User: How does an antibody grip a surface where acidic side chains, which are costly to take out of water, lie among hydrophobic ones? The target is a DUF982 domain-containing protein from Mesorhizobium.

Target sequence: MNDRMFDNPVFVSEWKSLVQEIACLEDALEFLYEWPKNRRGPIYQTALRACQRAFDSGYPLSAARDAFAGFAKSANILEAVGTPPPWMLAPANHGGVAT

Starting Fv: VH: QVQLVQSGAEVKKPGASVKVSCKAFGYNFTKHYMHWVRQAPGQGLEWVGWILARYNSTRYAQKFQGRVTMTRDTSISTAYMELSRLRSDDTAVYYCARQLNSKPTALGSWGQGTMVTVSS VL: DIQMTQSPSSVSASVGDRVTIACQASQYIRSFLNWYQQRPGKAPQLLIYAASNLHSGVPSRFSGSGSGTDFTLTINSLQPEDFATYYCQQYLRGRATFGGGTKLEIK

In silico complex, binder last:
Amino acid sequence: MNDRMFDNPVFVSEWKSLVQEIACLEDALEFLYEWPKNRRGPIYQTALRACQRAFDSGYPLSAARDAFAGFAKSANILEAVGTPPPWMLAPANHGGVAT
Amino acid sequence: QVQLVQSGAEVKKPGASVKVSCKAFGYNFTKHYMHWVRQAPGQGLEWVGWILARYNSTRYAQKFQGRVTMTRDTSISTAYMELSRLRSDDTAVYYCARQLNSKPTALGSWGQGTMVTVSS
Amino acid sequence: DIQMTQSPSSVSASVGDRVTIACQASQYIRSFLNWYQQRPGKAPQLLIYAASNLHSGVPSRFSGSGSGTDFTLTINSLQPEDFATYYCQQYLRGRATFGGGTKLEIK
Repeated sequence: MNDRMFDNPVFVSEWKSLVQEIACLEDALEFLYEWPKNRRGPIYQTALRACQRAFDSGYPLSAARDAFAGFAKSANILEAVGTPPPWMLAPANHGGVAT
Repeated sequence: QVQLVQSGAEVKKPGASVKVSCKAFGYNFTKHYMHWVRQAPGQGLEWVGWILARYNSTRYAQKFQGRVTMTRDTSISTAYMELSRLRSDDTAVYYCARQLNSKPTALGSWGQGTMVTVSS
Repeated sequence: DIQMTQSPSSVSASVGDRVTIACQASQYIRSFLNWYQQRPGKAPQLLIYAASNLHSGVPSRFSGSGSGTDFTLTINSLQPEDFATYYCQQYLRGRATFGGGTKLEIK
């Protein structure tokens, strides 16, 4: 109940560092709190506010996730969506399409 | 220096509950996920769940959902794991372990373990 | 849930040998895999994080490789203190899963 999981995780990586999965609101907040203070511009502040509002009230998790992703993009740390599973790349090994 | 000190061994009957404590030293207790991992005698490691003390947020392995409760007391930097409706196959050593910041769920510091024996 | 399969379940080797331990994930996990060493009667200790990065203080004879679903821990020039059980562990989407372990016995 109310596990604060993002439907779609955000993956982040600082220059040539390890990739991190931001899978939930707590992950996002902890990442934002550790972000260097001298790099906390307006887009950072928007993301922090959105994540705090989602934690404290009914602000949508999806909107908070998207605000965090926007921050990650602006900070040039957003990782591309992971490699698609093989079945998503193969045109039709079998009829496994969900409707 | 990071140190996790756990409560002592417990012997319980089936159907009872056990509460294991883990006192943290040498770091900011609220900034790190604390995990619980168990190991039955002669068996491998099994993840039970985590607690993040700052938010009192928890996540449990599906196997333990409904039987485990993780709590904490930030004033004494102590995490707790309570397991209810004990069965003989819950006999195990229970470890607390601190997640390292900025690394994917790497458990860098471990408690000494707490043996919980459930005997009928 | 993501299942982790380790092989072999046990191995015997001599001091100085090179030992390789495999771990396979049931799903794509990028490089979100860690390795732990557990000496008899002791708590586990972190060896390698994110597939290939040595944890602080771990001897350089340990190395990790792999990504996606297939991962390997290698111990070069095996030492007597390396007698232990080794576990891989994945963490994705807020949940962790350990492999079954590989017991390394020194002849």

Expert: It has to cover the nonpolar groups while leaving each carboxylate either water or a polar partner. All structures and outcomes here are computed, not measured. HC and LC mark the antibody's heavy and light chains, each numbered sequentially; residues without a chain label belong to the target.

User: Would you expect HC L52V + LC R93Y to loosen the starting design's hold?

Expert: Yes, the predicted hold is far looser. Beforehand, HC Leu52 rests against target Glu26 and Glu30, while LC Arg93 touches Met5 and Pro9 and hydrogen-bonds to Glu21 through its backbone. The mutant cannot be placed reliably, and neither mutation can be blamed alone.

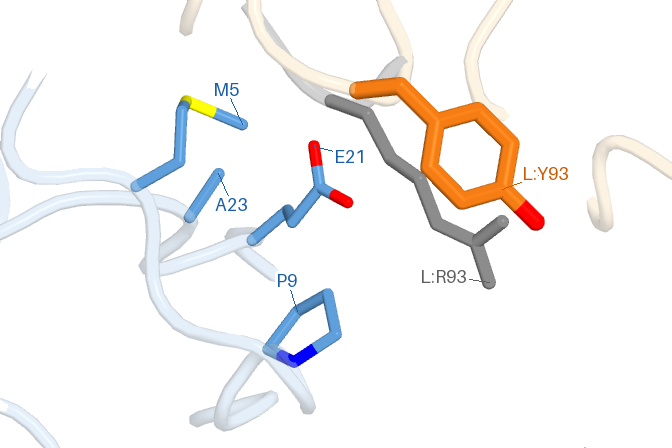
LC R93Y overlaid on the earlier pose, with the old side chain gray, the new one orange, and target Met5, Pro9 and Glu21 blue. Throughout, dashed lines are the polar contacts of just the one model drawn; the text follows the consensus of the predictions, so the two can differ.

User: Does LC Y28R compromise binding relative to the running best?

Expert: Yes, predicted binding suffers badly. LC Tyr28 only grazes target Thr83, and the mutant has no dependable pose, so the contacts don't explain the loss.

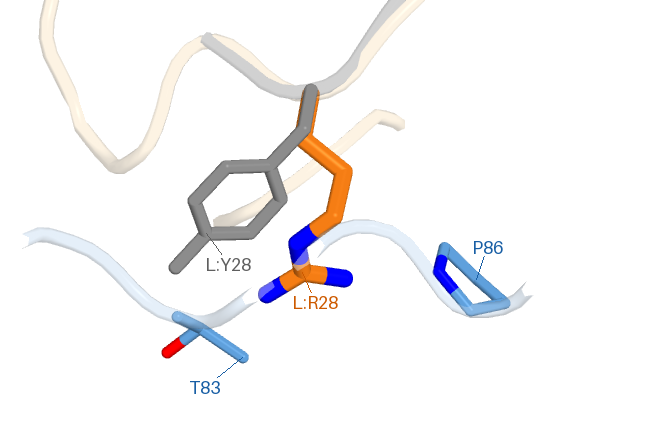
LC Y28R overlaid on the earlier pose, near target Thr83 and Pro86.

User: In the model, does LC R30G + LC L92Y tighten or loosen the complex?

Expert: It loosens the modelled complex. LC Arg30 originally lies against target Phe11, and LC Leu92 against Glu21. The new arrangement is uncertain; either losing one side chain or enlarging the other could be responsible.

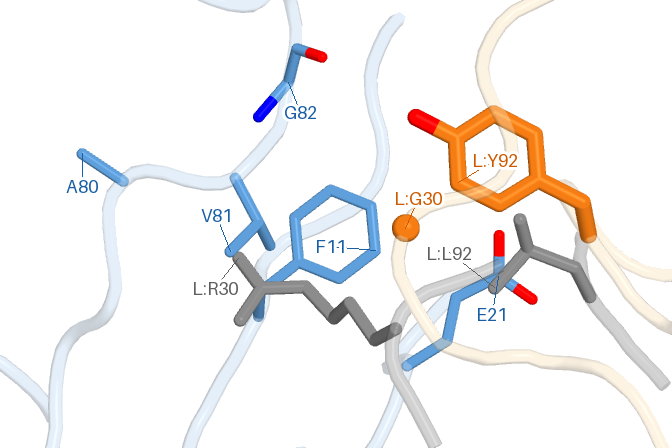
LC R30G + LC L92Y with target Phe11 and Glu21.

User: Would you expect HC S57Y to loosen the hold?

Expert: Yes, the prediction is much weaker. HC Ser57 hydrogen-bonds to target Arg4 and Glu26. Tyrosine yields no reliable pose, perhaps because its ring cannot fit where the small serine does.

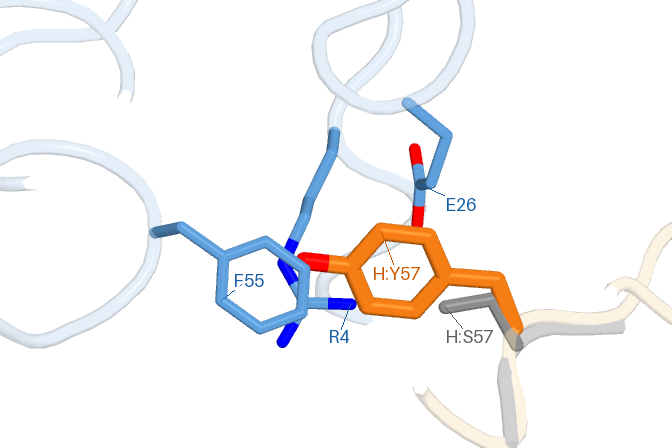
HC S57Y overlaid on the earlier pose, near target Arg4, Glu26 and Phe55.

User: Does HC P104G compromise binding?

Expert: No, predicted binding is about level, and proline stays. In the third heavy-chain loop, HC Pro104 brushes target Leu18 and Val19, while glycine brushes only Leu18. There seems to be little packing to lose.

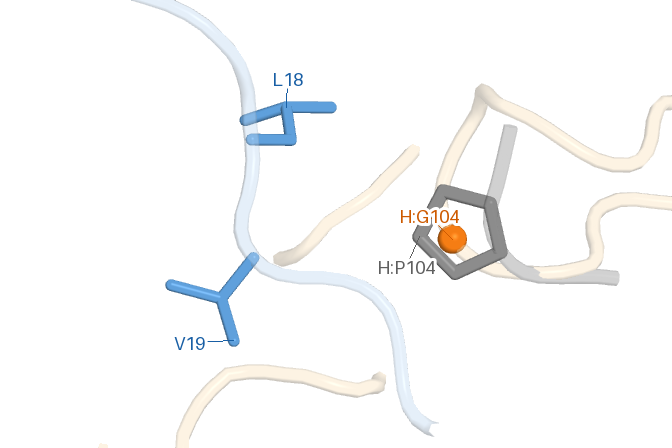
HC P104G with target Leu18 and Val19.

User: Does HC Y55K tighten or loosen the modelled complex?

Expert: It loosens it greatly in the model. HC Tyr55, in the second heavy-chain loop, sits against target Glu26, Leu29, Glu30 and Phe55 and hydrogen-bonds to Glu30. The lysine mutant cannot be positioned with confidence. Positive charge apparently cannot replace the ring, despite the nearby acids.

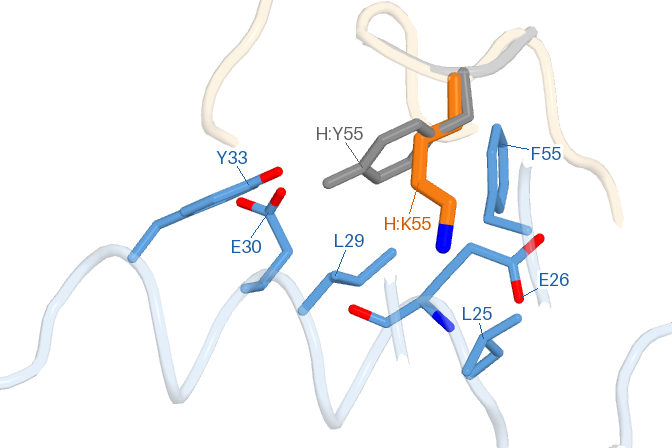
HC Y55K overlaid on the earlier pose, near target Glu26, Leu29, Glu30 and Phe55.

User: Would you expect HC L52K + HC R54Y to weaken the grip?

Expert: Yes, the predicted grip weakens. The pair replaces HC Leu52, which touches target Glu26 and Glu30, and HC Arg54, which forms a salt bridge with Glu30. No trustworthy pose emerges, and their effects can't be separated.

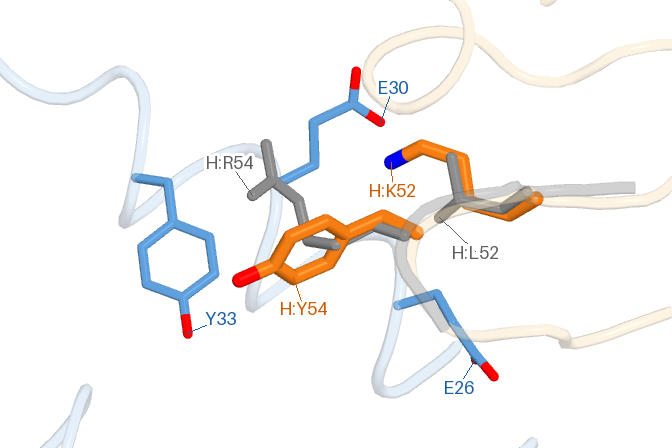
HC L52K + HC R54Y with target Glu26, Glu30 and Tyr33.

User: Does HC K31E + LC F32L compromise binding?

Expert: Yes, severely in the prediction. HC Lys31 originally pairs with target Glu34, and LC Phe32 covers Phe11, Val19 and Glu21. Charge repulsion or lost ring packing could explain it, but the mutant's placement is unresolved.

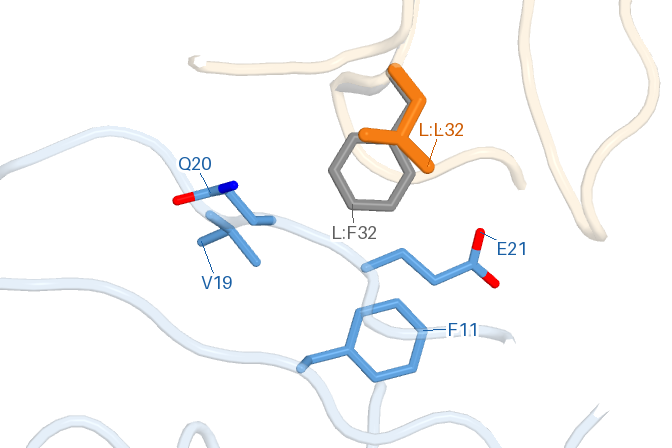
LC F32L overlaid on the earlier pose, near target Phe11, Val19 and Glu21.

User: In the model, does HC Y55F tighten or loosen the complex?

Expert: It tightens the modelled complex greatly and becomes the running best. Without its hydroxyl, the ring gives up the hydrogen bond to target Glu30 and contact with Glu26, still touches Leu29, Glu30 and Phe55, and reaches target Tyr33. The pose shifts: HC Tyr33 and HC Trp50 now meet Glu26, and HC Arg54 gains a salt bridge to Glu34. This patch probably prefers a wholly nonpolar ring, which also fits the lysine result.

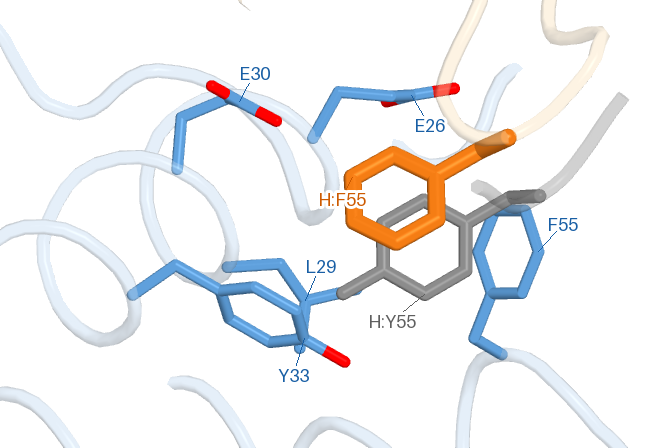
HC Y55F with target Leu29, Glu30, Tyr33 and Phe55.

User: Would you expect LC L92T to loosen the hold?

Expert: No, the predicted hold tightens, and the mutation is kept. LC Leu92, in the third light-chain loop, presses on target Glu21, whereas threonine hardly reaches it. A smaller, polar neighbour may leave that carboxylate better hydrated.

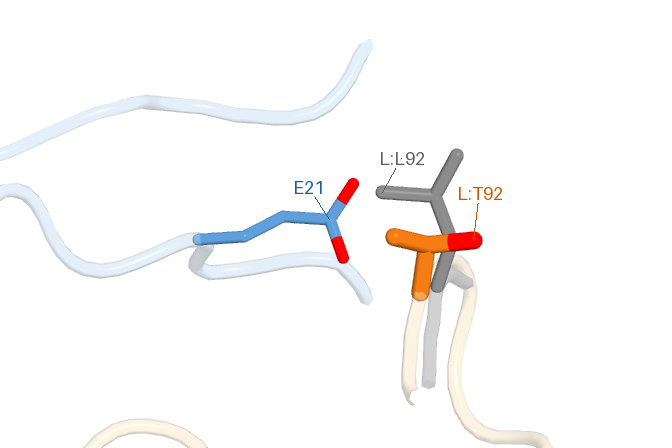
LC L92T with target Glu21.

User: Does LC F32Y compromise binding relative to the running best?

Expert: No, it roughly matches it in the prediction, so phenylalanine stays. Both rings touch target Phe11 and Glu21. Tyrosine trades packing against Val19 for a hydrogen bond to its backbone, while LC Tyr28 loses contact with Met88. These changes may cancel.

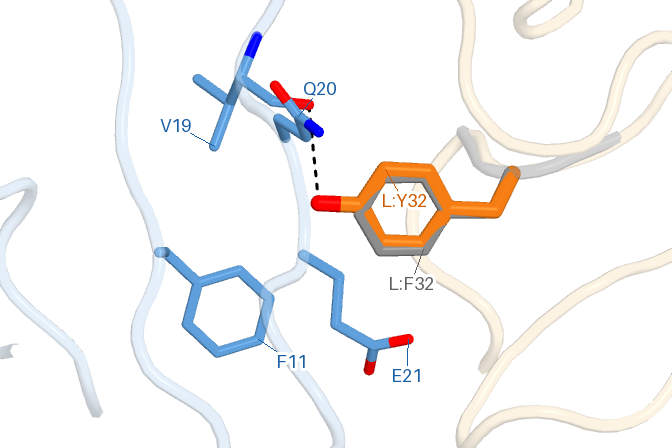
LC F32Y near target Phe11, Val19 and Glu21, with the old binder overlaid on the new pose.

User: Does HC Y33R + HC P104I tighten or loosen the modelled complex?

Expert: It tightens it in the model, and both mutations carry forward. HC Tyr33, in the first heavy-chain loop, touches target Glu26 and hydrogen-bonds to Asp27; arginine instead forms salt bridges with Asp27 and Glu30. HC Ile104 lies against Leu18, as the proline does by this stage.

Elsewhere, HC Ser102 gains hydrogen bonds to Gln20 and Glu34, while HC Lys31 and HC Arg54 lose their salt bridges. Arginine plausibly suits this acidic helix, but neither mutation is tested alone.

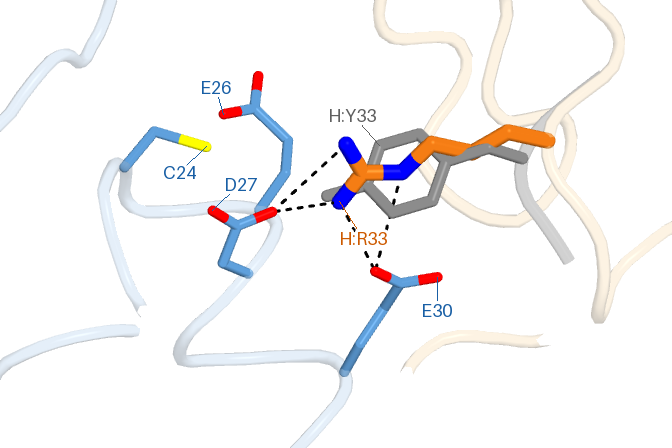
HC Y33R with target Glu26, Asp27 and Glu30.

User: Would you expect HC S102K + HC K103L to loosen the hold?

Expert: No, the predicted hold is about the same, and neither is kept. HC Lys102 replaces serine's hydrogen bond to target Glu34 with a salt bridge and touches Phe31. HC Leu103 gives up lysine's bridge to Glu14 but reaches Leu18. One ion pair may simply offset the other.

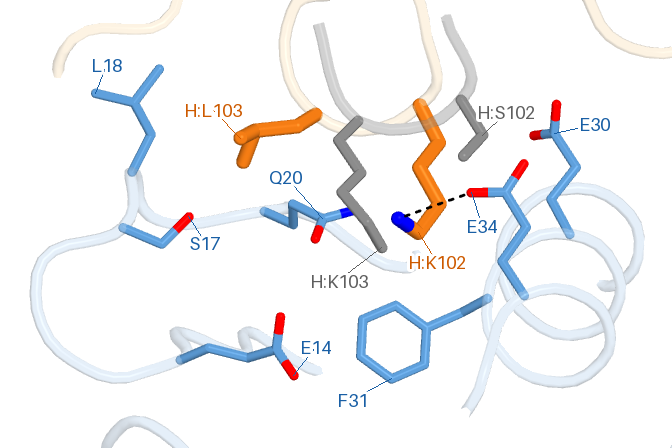
HC S102K + HC K103L with target Glu14, Leu18, Phe31 and Glu34.

User: Does HC K103L + LC Y28I compromise binding?

Expert: No, computed binding is similar, so the running best stands. HC Leu103 again exchanges the Glu14 bridge for contact with Leu18. LC Tyr28 now rests on target Pro85 and Trp87, whereas isoleucine finds no lasting partner. The pose shifts, and LC Arg93 gains contact with Pro9 and a hydrogen bond to the Phe6 backbone, possibly compensating.

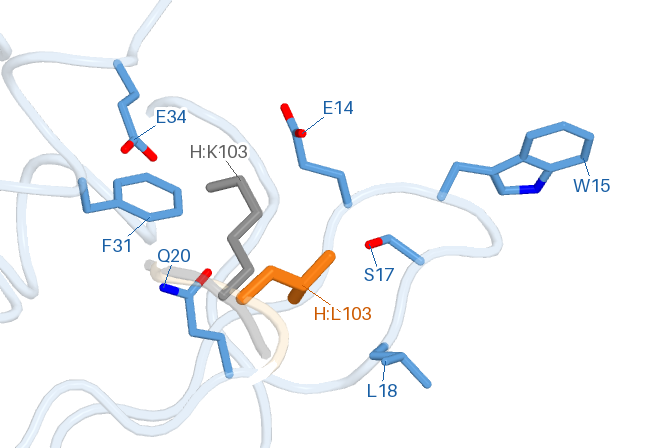
HC K103L with target Glu14, Leu18 and Gln20.

User: In the model, does HC L52H tighten or loosen the complex?

Expert: Neither; modelled binding is essentially unchanged, and leucine stays. Histidine replaces packing against target Glu26 and Glu30 with a hydrogen bond to Glu30, which HC Phe55 now also touches. That appears to be an even trade.

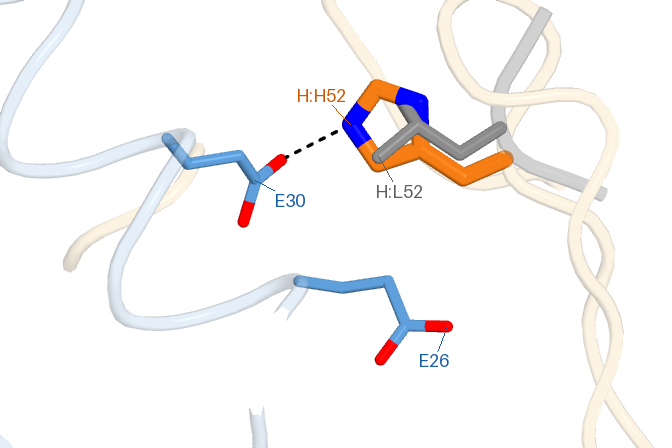
HC L52H with target Glu26 and Glu30.

User: Would you expect HC S57D + LC R93I to loosen the hold?

Expert: Yes, the predicted hold is far looser. HC Asp57 remains against target Glu26 but loses serine's hydrogen bonds to it and Arg4. LC Ile93 keeps the backbone bond to Glu21. HC Leu52, HC Arg54 and HC Phe55 all lose some packing, although HC Arg59 gains a bridge to Asp3. Repulsion between aspartate and Glu26 is plausible, but the light-chain mutation may contribute.

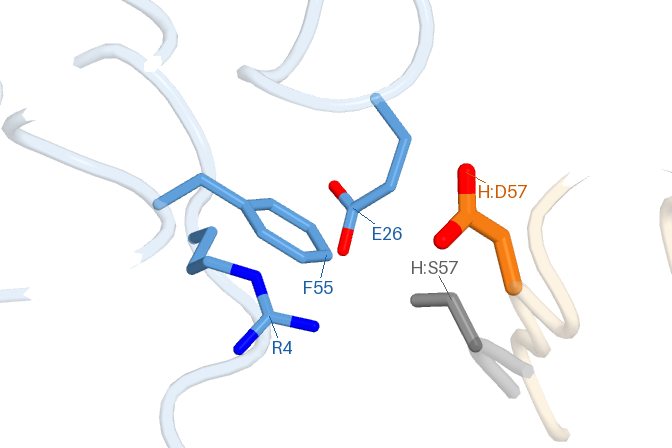
HC S57D with target Arg4, Glu26 and Phe55.

User: Which design ranks highest overall?

Expert: The one carrying HC Y33R + HC Y55F + HC P104I + LC L92T. It is predicted to bind far better than the start, with a confidently modelled interface.

Its sequence: VH: QVQLVQSGAEVKKPGASVKVSCKAFGYNFTKHRMHWVRQAPGQGLEWVGWILARFNSTRYAQKFQGRVTMTRDTSISTAYMELSRLRSDDTAVYYCARQLNSKITALGSWGQGTMVTVSS VL: DIQMTQSPSSVSASVGDRVTIACQASQYIRSFLNWYQQRPGKAPQLLIYAASNLHSGVPSRFSGSGSGTDFTLTINSLQPEDFATYYCQQYTRGRATFGGGTKLEIK

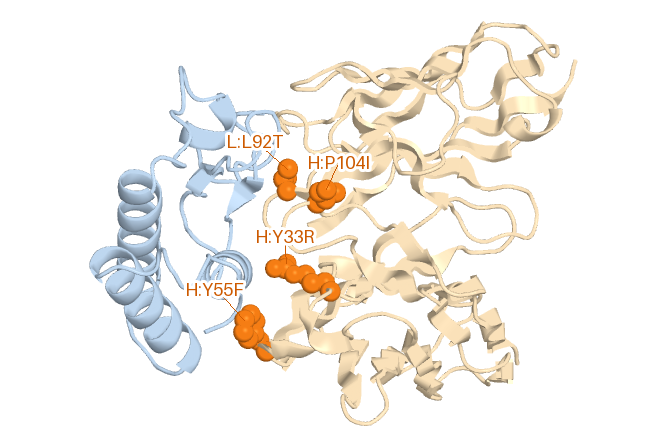
The whole final complex, with the target pale blue, the binder pale orange and side chains that differ from the start as orange spheres.

User: What does this target want from a binder?

Expert: The predictions favor a nonpolar ring at HC 55, against target Leu29, Tyr33 and Phe55, and a small polar residue at LC 92, beside Glu21. They also favor, as a pair, HC Arg33 bridging Asp27 and Glu30 and HC Ile104 on Leu18. HC Ser57 supplies compact hydrogen bonding to Arg4 and Glu26, and an aromatic ring at LC 32 covers Phe11.

They disfavor lysine at HC 55, tyrosine at HC 57 and arginine at LC 28, so an acidic target does not welcome positive charge everywhere. Acids facing Glu26 or Glu34 also look risky, though that evidence comes only from paired mutations.